# Designing a minibinder for a bacterial four-helix bundle

The target is a four-helix bundle protein from bacteria. Its binding site is a mostly helical face, where hydrophobic and small side chains lie among charged ones, with a few loop residues also taking part.

Target sequence: MNIWKEIMFAIDEVYKITSIFPKEEKYGIAMQMRRSAVSVASNVAEGCARYGKQEKIRFFTISKSSLSELDAQIEISFRLGFIKDNEYNQMIDKLERISCMLQGLINSQKKAKLLSCANT

Starting binder sequence: GEEEDAAAQAKLEEIEAYLEEAEGAEEYTEEDEEELYPYIQSLLYLMGNDEISPARKRKVGAVLRRTLRLMMAVRDNLAQKAAEGGEDEDQ

Predicted starting complex, target first:
């Protein structure tokens, strides 16, 4: 599983589904969702570039927080009827995969000798 | 391989030329977001492409960070402008 491909697909999907939201949401939840999706990518990229263990954990944790914001925004949008069932289910699956990968990145920094997310 | 690395380098040069013109602006528009979006997708694709050498991926990663930072600045600027009513008085 490749986190960059999953992030690419998630951002693409967020932009596609928000492009057809009601115009009133252009600067509301649609804007928030796009920002959250880009923030996930930005913080992963920043964490990868840092060389300190604590700095990496900080950025990956911020990325995971952005993913949680996006998850909540998707849920709200679904309940408001802006997102259809199949789009919603596909997005939730993508976010769940990314969340698992982010946790793996964080865990690898906390357990230097283990360097895996094998449930440690 | 070498073919994928060469294509990646050409794309990086294109994106870097854009970034040189766009970075550091005081304000951004929705057009800036529209121009950055396909660049971000290209860079994420290259990061996920196993045919790109590690050396090339380090450069792709650096350009990706610059591009994502710019997009975040664009998004923040657009959000600030949308949220403010009359608080933006400089004089």
């Amino acid at each position: 599983m490749n986190i960059w491909k999953e992030i690419m697909f998630a951002i693409d999907e967020v932009y596609k589904i928000t492009s057809i939201f009601p115009k009133e949401e252009k600067y509301g939840i649609a804007m928030q969702m796009r920002r959250s999706a880009v923030s996930v990518a930005s913080n992963v990229a920043e964490g990868c570039a840092r060389y300190g263990k604590q700095e990496k954990i900080r950025f990956f944790t911020i990325s995971k927080s952005s993913l949680s914001e996006l998850d909540a925004q998707i849920e709200i949008s679904f309940r408001l009827g802006f997102i259809k069932d199949n789009e919603y289910n596909q997005m939730i699956d993508k976010l769940e995969r990314i969340s698992c990968m982010l946790q793996g990145l964080i865990n690898s920094q906390k357990k230097a000798k283990l360097l895996s997310c094998a449930n440690t | 391989g070498e073919e994928e690395d060469a294509a990646a380098q050409a794309k990086l040069e294109e994106i870097e030329a854009y970034l040189e013109e766009a970075e550091g602006a005081e304000e951004y528009t929705e057009e800036d977001e529209e121009e950055l979006y396909p660049y971000i997708q290209s860079l994420l694709y290259l990061m996920g492409n196993d045919e790109i050498s590690p050396a090339r991926k380090r450069k792709v990663g650096a350009v990706l960070r610059r591009t994502l930072r710019l997009m975040m600045a664009v998004r923040d600027n657009l959000a600030q402008k949308a949220a403010e009513g009359g608080e933006d008085e400089d004089q």

The binder meets this face with its second and third helices. Each round makes swaps in the binder and compares the result with the baseline, the best design so far. All structures and binding effects here are computed estimates, and none has been tested by experiment.

## The middle of the helical face

Round 1 swaps Leu68 to Phe and Ala82 to Gly, and predicted binding falls sharply. In the baseline, Leu68 rests against the target's Ala41 and Ser42, and Ala82 against its Tyr27. The variant has no reliable placement. A ring may crowd the first spot, or glycine may loosen the third helix, but the effects cannot be separated.

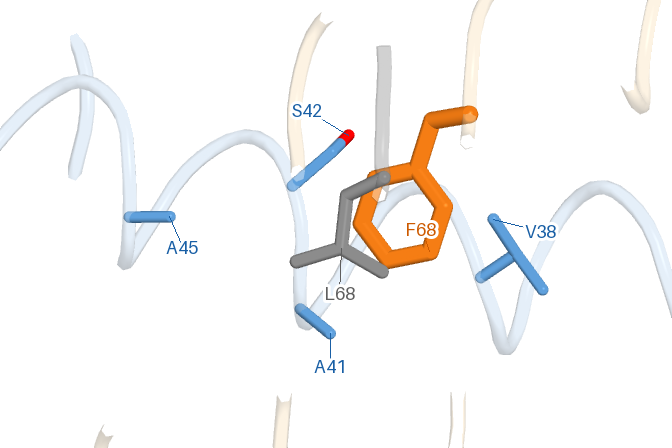
Leu68 to Phe, with the old side chain gray, the new one orange, and target Val38, Ala41, Ser42 and Ala45 blue. Here and below, any dashes link polar atoms that lie close in one sampled model; a bond that most other predictions lack is treated as absent in the text.

In round 2, the variant with Leu44 to Phe and Arg69 to Lys is predicted to bind far less well than the baseline. Phe44 keeps leucine's contacts with target Trp4, Ile7 and Met8 and adds Ile11 and Ala41. However, Lys69 drops arginine's salt bridge to target Glu46, and binder Gln41 loses its hydrogen bond to the target's Met8 backbone. Touching more residues need not mean fitting better.

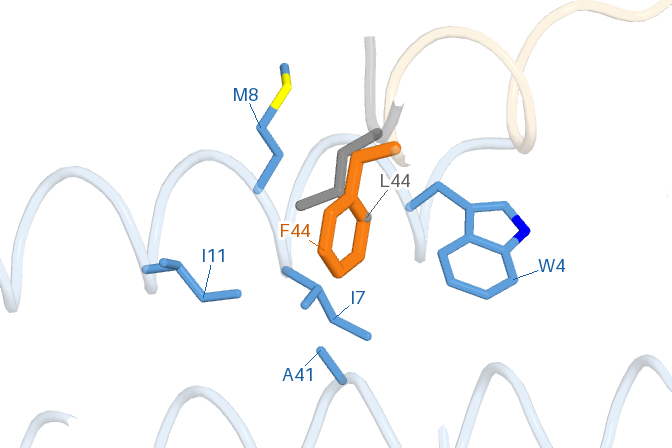
Leu44 to Phe among target Trp4, Ile7, Met8, Ile11 and Ala41.

Round 3, Leu68 to Ala with Arg69 to Lys, counts as affinity-lowering in the prediction. Ala68 only grazes target Val38 and Ser42, and the bridge to target Glu46 again disappears. Other contacts shift too: binder Ile40 takes over from Met71 against target Val38. Alanine may leave leucine's space underfilled.

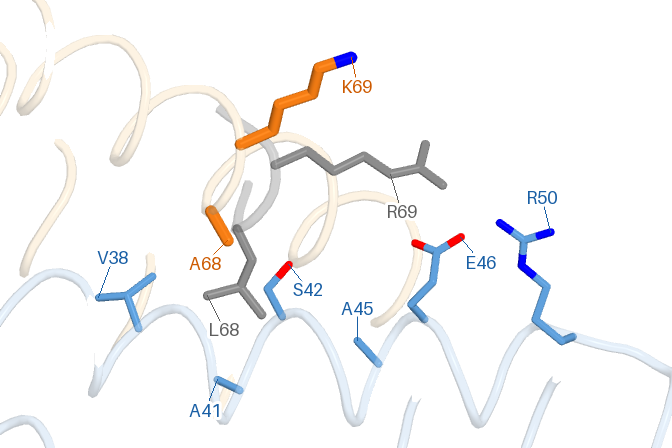
Leu68 to Ala and Arg69 to Lys beside target Val38, Ala41, Ser42 and Glu46.

I'd call round 4, Arg69 to Met with Met72 to Tyr, a heavy loss for predicted binding. Methionine cannot replace the salt bridge to target Glu46, and a rigid tyrosine may fit poorly where flexible Met72 lies across target Arg35, Val38 and Ser39. No dependable complex emerges to check either idea.

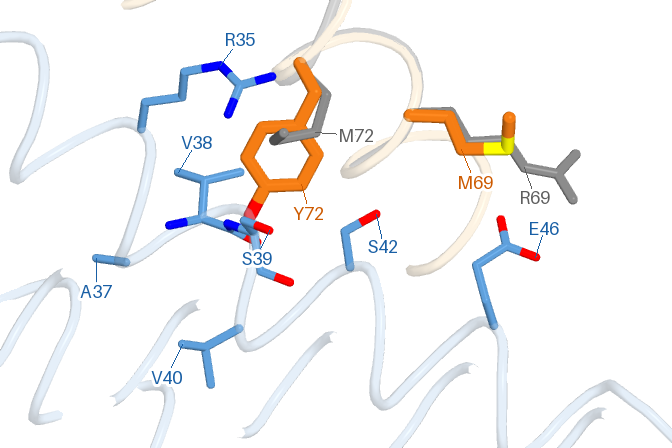
Arg69 to Met and Met72 to Tyr, overlaid on the baseline pose near target Arg35, Val38, Ser39 and Glu46.

Round 5 models Leu44 to Glu with Leu68 to Lys, and the pair appears to impair binding severely. Both leucines pack against the target, around its Trp4 and Ala41 respectively. The variant's position is uncertain, but burying charges on these uncharged surfaces probably costs favorable interactions with water.

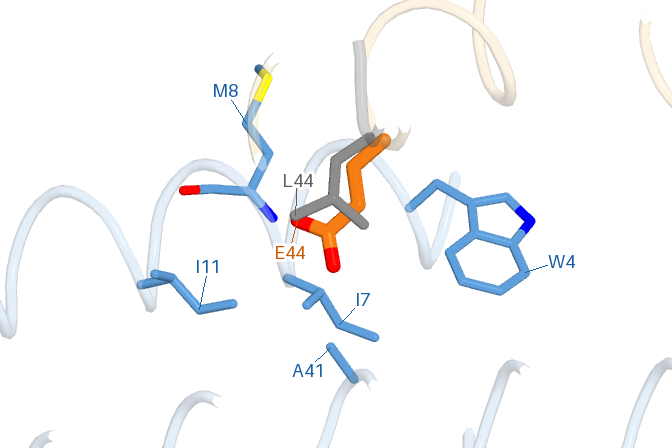
Leu44 to Glu, overlaid on the baseline pose near target Trp4, Ile7 and Met8.

## Along the binder's second helix

For round 6, Gln41 to Tyr with Gly48 to Trp, the computed binding verdict is strongly unfavorable. In the baseline, Gln41 hydrogen-bonds to the target's Met8 backbone, and the backbone of Gly48 to target Asn2. Large rings could obstruct these close approaches, though the variant cannot be placed well enough to tell.

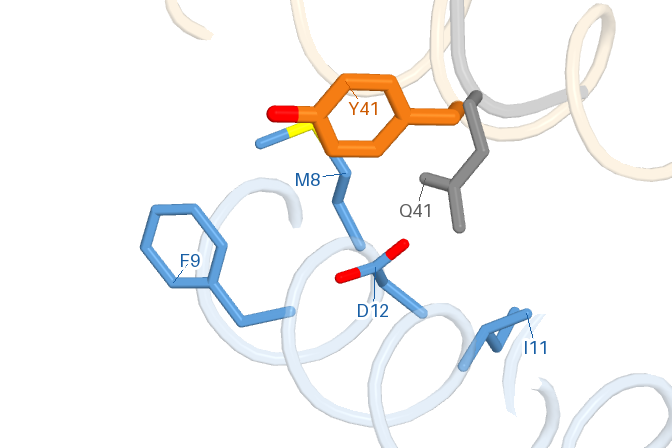
Gln41 to Tyr, overlaid on the baseline pose near target Met8, Phe9, Ile11 and Asp12.

Following Leu44 to Phe and Ala82 to Ser in round 7, predicted binding is greatly reduced. Ser82 keeps the contact with target Tyr27, and Phe44 again extends to target Ile11 and Ala41. Binder Gln41 and Gly48 both lose their hydrogen bonds. Together with round 2, this suggests that the ring displaces its neighbors, although it is never tested alone.

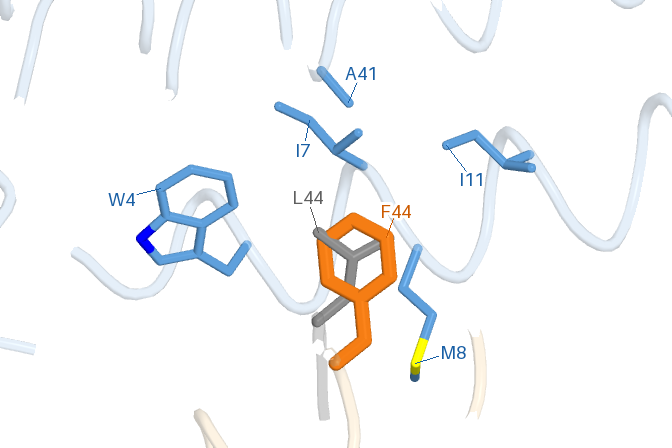
Leu44 to Phe beside target Trp4, Ile7, Met8, Ile11 and Ala41.

Round 8's variant, Glu30 to Trp with Gln41 to Gly, falls far short of the baseline in modeled binding. Glu30 normally forms a salt bridge with target Lys26 and a hydrogen bond with target Tyr27. Tryptophan removes that charge, and glycine may destabilize the helix. No trustworthy bound arrangement results.

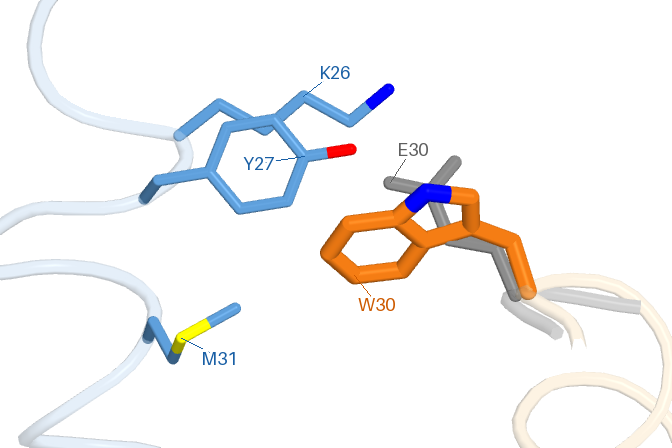
Glu30 to Trp, overlaid on the baseline pose near target Lys26, Tyr27 and Met31.

Round 9, Gln41 to Leu with Glu51 to Lys, registers as affinity-enhancing in the prediction. Leu41 trades glutamine's hydrogen bond for packing against target Ile11 and Asp12, and binder Tyr37 also settles against that aspartate. Loop position 51 makes no lasting target contact before or after. A helix-friendly, nonpolar leucine is the likelier explanation, though the charge reversal could contribute. Both swaps enter the baseline.

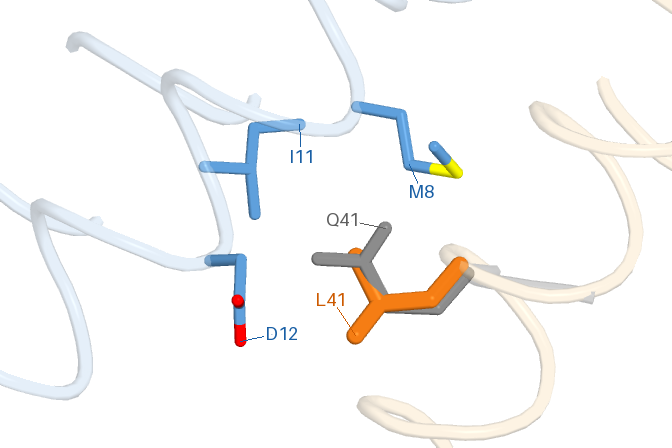
Gln41 to Leu beside target Met8, Ile11 and Asp12.

I'd rate round 10, Glu34 to Met with Tyr37 to Lys, a large setback for predicted binding. Glu34 has no steady target partner, whereas Tyr37 hydrogen-bonds to target Asp12 and lies against it and Tyr15. The variant lacks a reliable placement, so its contacts cannot show which swap is responsible.

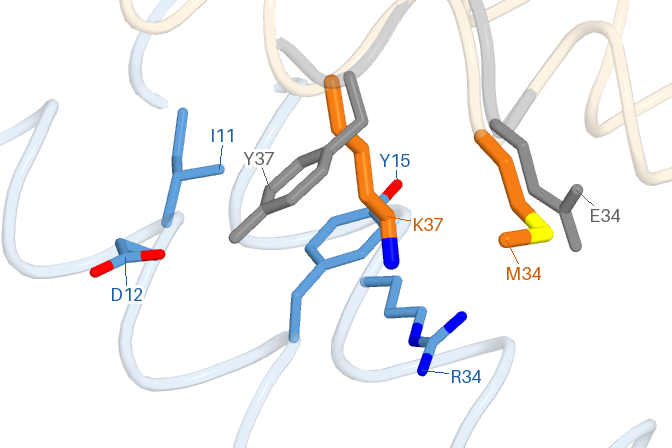
Glu34 to Met and Tyr37 to Lys, overlaid on the baseline pose near target Ile11, Asp12, Tyr15 and Arg34.

## Around the target's Arg34 and Arg35

Round 11 models Glu30 to Ala with Asp76 to Asn, which appears to weaken binding greatly. Ala30 gives up the links to target Lys26 and Tyr27, and Asn76 reduces a salt bridge with target Arg35 to a hydrogen bond. Binder Met72 also slips off target Arg35 and Ser39. Removing both acids probably suits this positive region poorly.

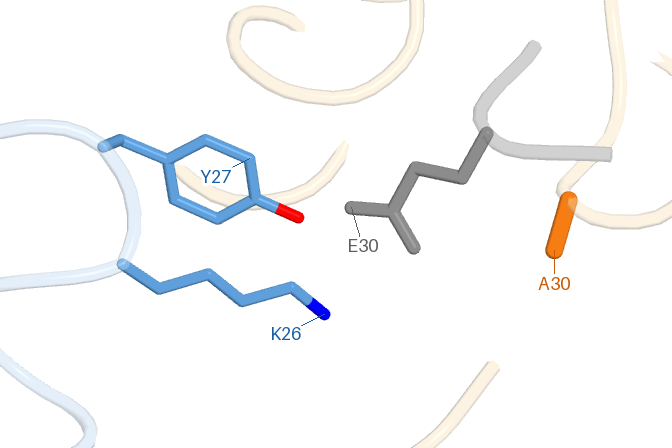
Glu30 to Ala beside target Lys26 and Tyr27.

Looking at round 12, Arg65 to Glu with Arg75 to Lys, the predicted binding verdict is very unfavorable. Arg65 lies against target Ala45, Glu46 and Ala49, so a glutamate there may be repelled. Arg75 packs along target Met31 and Arg34 and hydrogen-bonds to that methionine's backbone. Lysine may fill this space less well while staying positive, but the variant's pose is too uncertain to say.

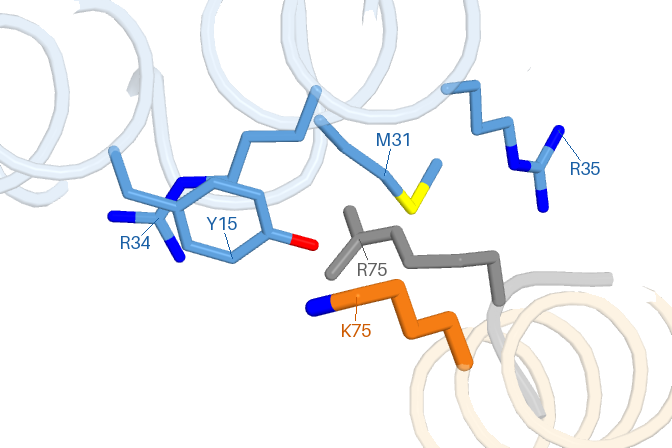
Arg75 to Lys beside target Tyr15, Met31, Arg34 and Arg35.

After Glu33 to Trp and Tyr37 to Ile in round 13, expected binding drops steeply. Baseline Glu33 hydrogen-bonds to target Tyr15 and pairs with target Arg34, while Tyr37 engages target Asp12 and Tyr15. Changing shape and polarity at both positions may disrupt this patch, and no convincing complex forms.

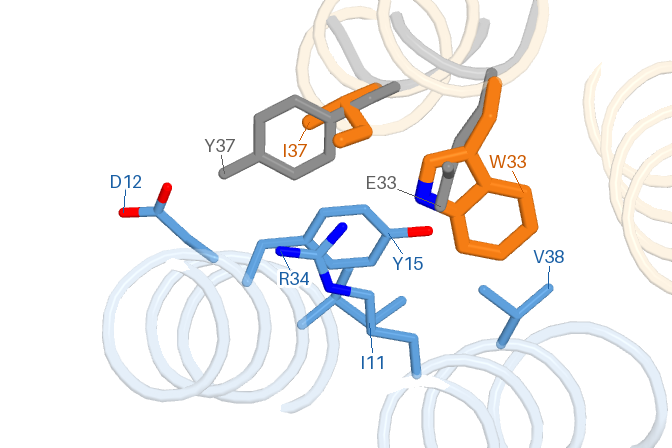
Glu33 to Trp and Tyr37 to Ile, overlaid on the baseline pose near target Asp12, Tyr15 and Arg34.

In round 14, the variant with Arg65 to Ile and Arg75 to Phe far outperforms the baseline in predicted binding. Phe75 gives up the backbone hydrogen bond, keeps packing against target Met31 and Arg34, and extends to Arg35 and Val38. It also removes a positive charge from beside target Arg34. Ile65 retains only the contact with target Ala45.

Elsewhere, binder Tyr37 gains packing with target Ile11, and binder Tyr45 with target Met8, while some packing against target Ile7, Asp12 and Tyr15 is lost. Broader nonpolar contact and less repulsion plausibly explain the gain, though neither swap is isolated. Both are carried forward.

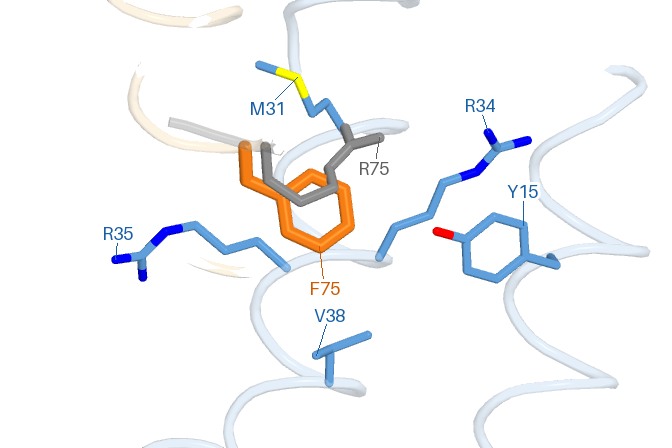
Arg75 to Phe among target Tyr15, Met31, Arg34, Arg35 and Val38.

## The flanks near target Tyr15 and Tyr27

Round 15, Tyr37 to Lys with Ala79 to Glu, is computed to be roughly affinity-preserving. Lys37 still lies against target Tyr15 but loses Ile11 and the hydrogen bond to Asp12. Where Ala79 only brushes target Met31, Glu79 packs against it and forms a salt bridge with target Arg35. Gains and losses may balance, and the baseline stays.

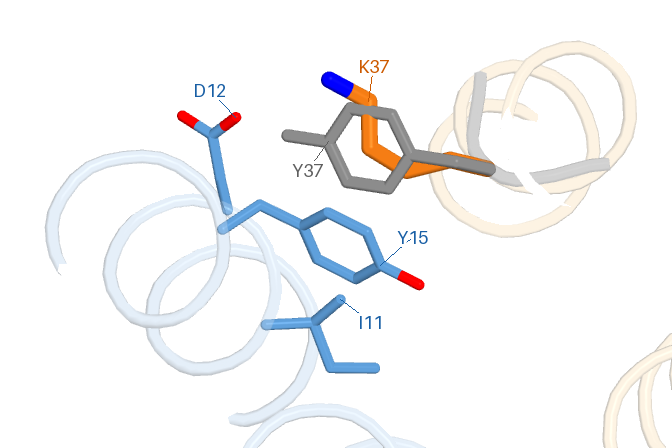
Tyr37 to Lys beside target Ile11, Asp12 and Tyr15.

I'd call round 16, Tyr37 to Lys with Glu89 to Val, about neutral for predicted binding. Loop position 89 has no steady target contact either way. As in round 15, Lys37 keeps target Tyr15, binder Glu33 regains packing on that ring, and binder Leu41 reaches target Met8, perhaps compensating. Round 10's loss may therefore reflect Glu34 to Met or the earlier baseline.

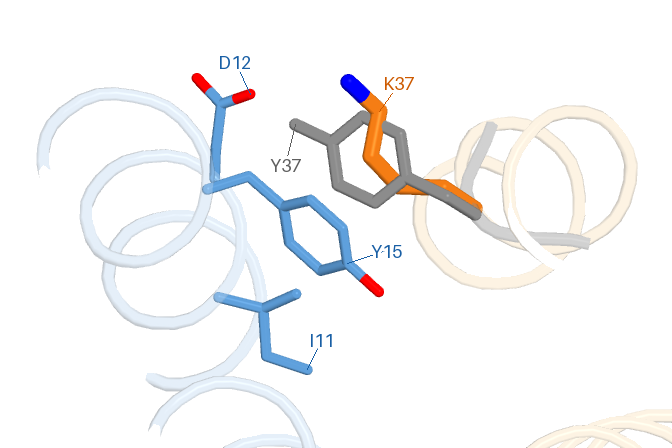
Tyr37 to Lys, shown with target Ile11, Asp12 and Tyr15.

Round 17 models Tyr37 to Lys with Asp76 to Thr, and binding appears essentially unaffected. Lys37 behaves as before, while Thr76 loses the salt bridge and only skims target Arg35. That bridge seems dispensable in this baseline, which tentatively points to position 30 as the problem in round 11.

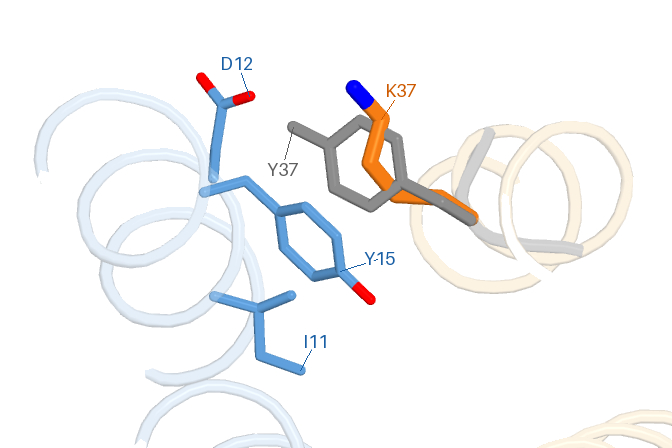
Tyr37 to Lys near target Ile11, Asp12 and Tyr15.

For round 18, Asp76 to Thr with Leu78 to Ile, the modeled binding verdict is about neutral. Here Thr76 hydrogen-bonds to target Arg35, and Ile78 sits against target Tyr27 and Met31, which leucine hardly reaches. Added packing may offset the salt bridges lost at binder positions 76 and 30.

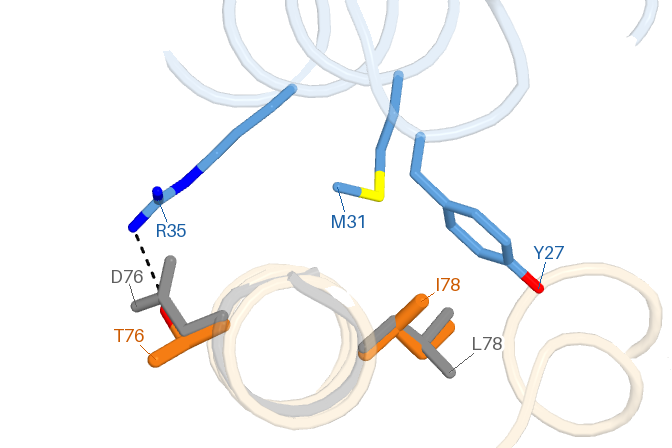
Asp76 to Thr and Leu78 to Ile beside target Tyr27, Met31 and Arg35.

Following Glu3 to Ala and Leu78 to Ile in round 19, predicted binding is practically unaltered. Position 3, in the first helix, has no lasting target partner before or after. Ile78 again makes closer contact with target Tyr27 and Met31, and the contacts do not explain why this brings no benefit. The baseline is kept.

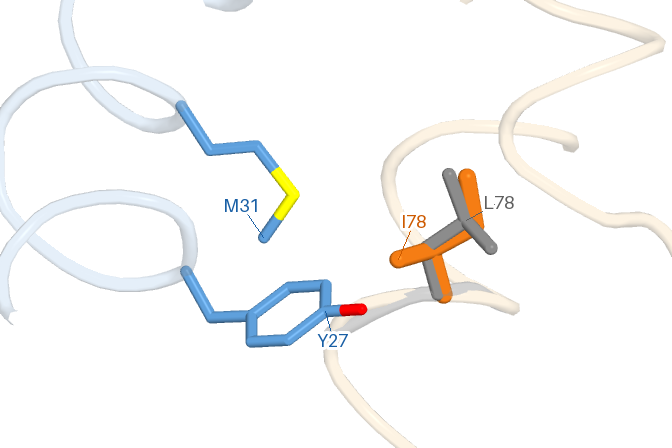
Leu78 to Ile beside target Tyr27 and Met31.

## The interface as a whole

The best design is the one from round 14, predicted to bind far better than the start, with a confidently modeled interface. It carries Gln41 to Leu, Glu51 to Lys, Arg65 to Ile and Arg75 to Phe.

Final binder sequence: GEEEDAAAQAKLEEIEAYLEEAEGAEEYTEEDEEELYPYILSLLYLMGNDKISPARKRKVGAVLIRTLRLMMAVFDNLAQKAAEGGEDEDQ

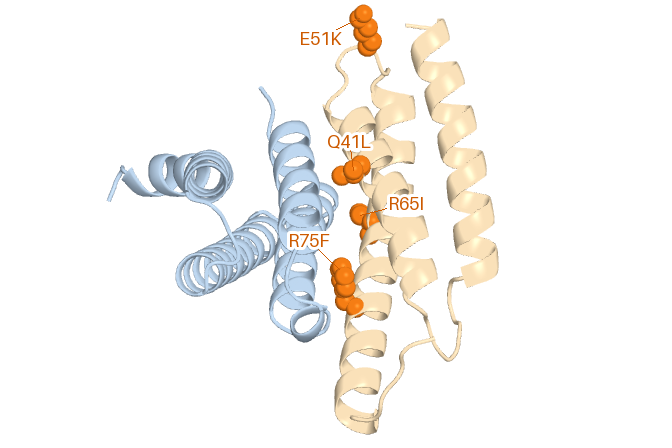
The final complex, with the target pale blue, the binder pale orange, and side chains that differ from the start as orange spheres.

The predictions favor a nonpolar binder face with carefully sized side chains. Leucines at 41 and 44 cover the target's Trp4 to Asp12 stretch. Ile65, Leu68 and Met72 follow the target helix bearing Val38 and Ala45, and Phe75 lies over target Met31 and the neighboring arginines. Binder Tyr45, Met47, Leu64 and Met71 add packing but are never varied.

Around this core, the favored design keeps complementary charges: Glu30 for target Lys26, Glu33 for target Arg34, and Arg69 for target Glu46. Binder positions 37, 76, 78 and 79 tolerate the alternatives tried on the final baseline, without clear gain.

The predictions argue against rings or charges at binder positions 44 and 68, alanine at 68, bulky rings at 41 and 48 together, glycine substitutions within the contact helices, and like charges facing each other. Because every swap comes paired with another, these preferences are firmer for combinations than for any single residue.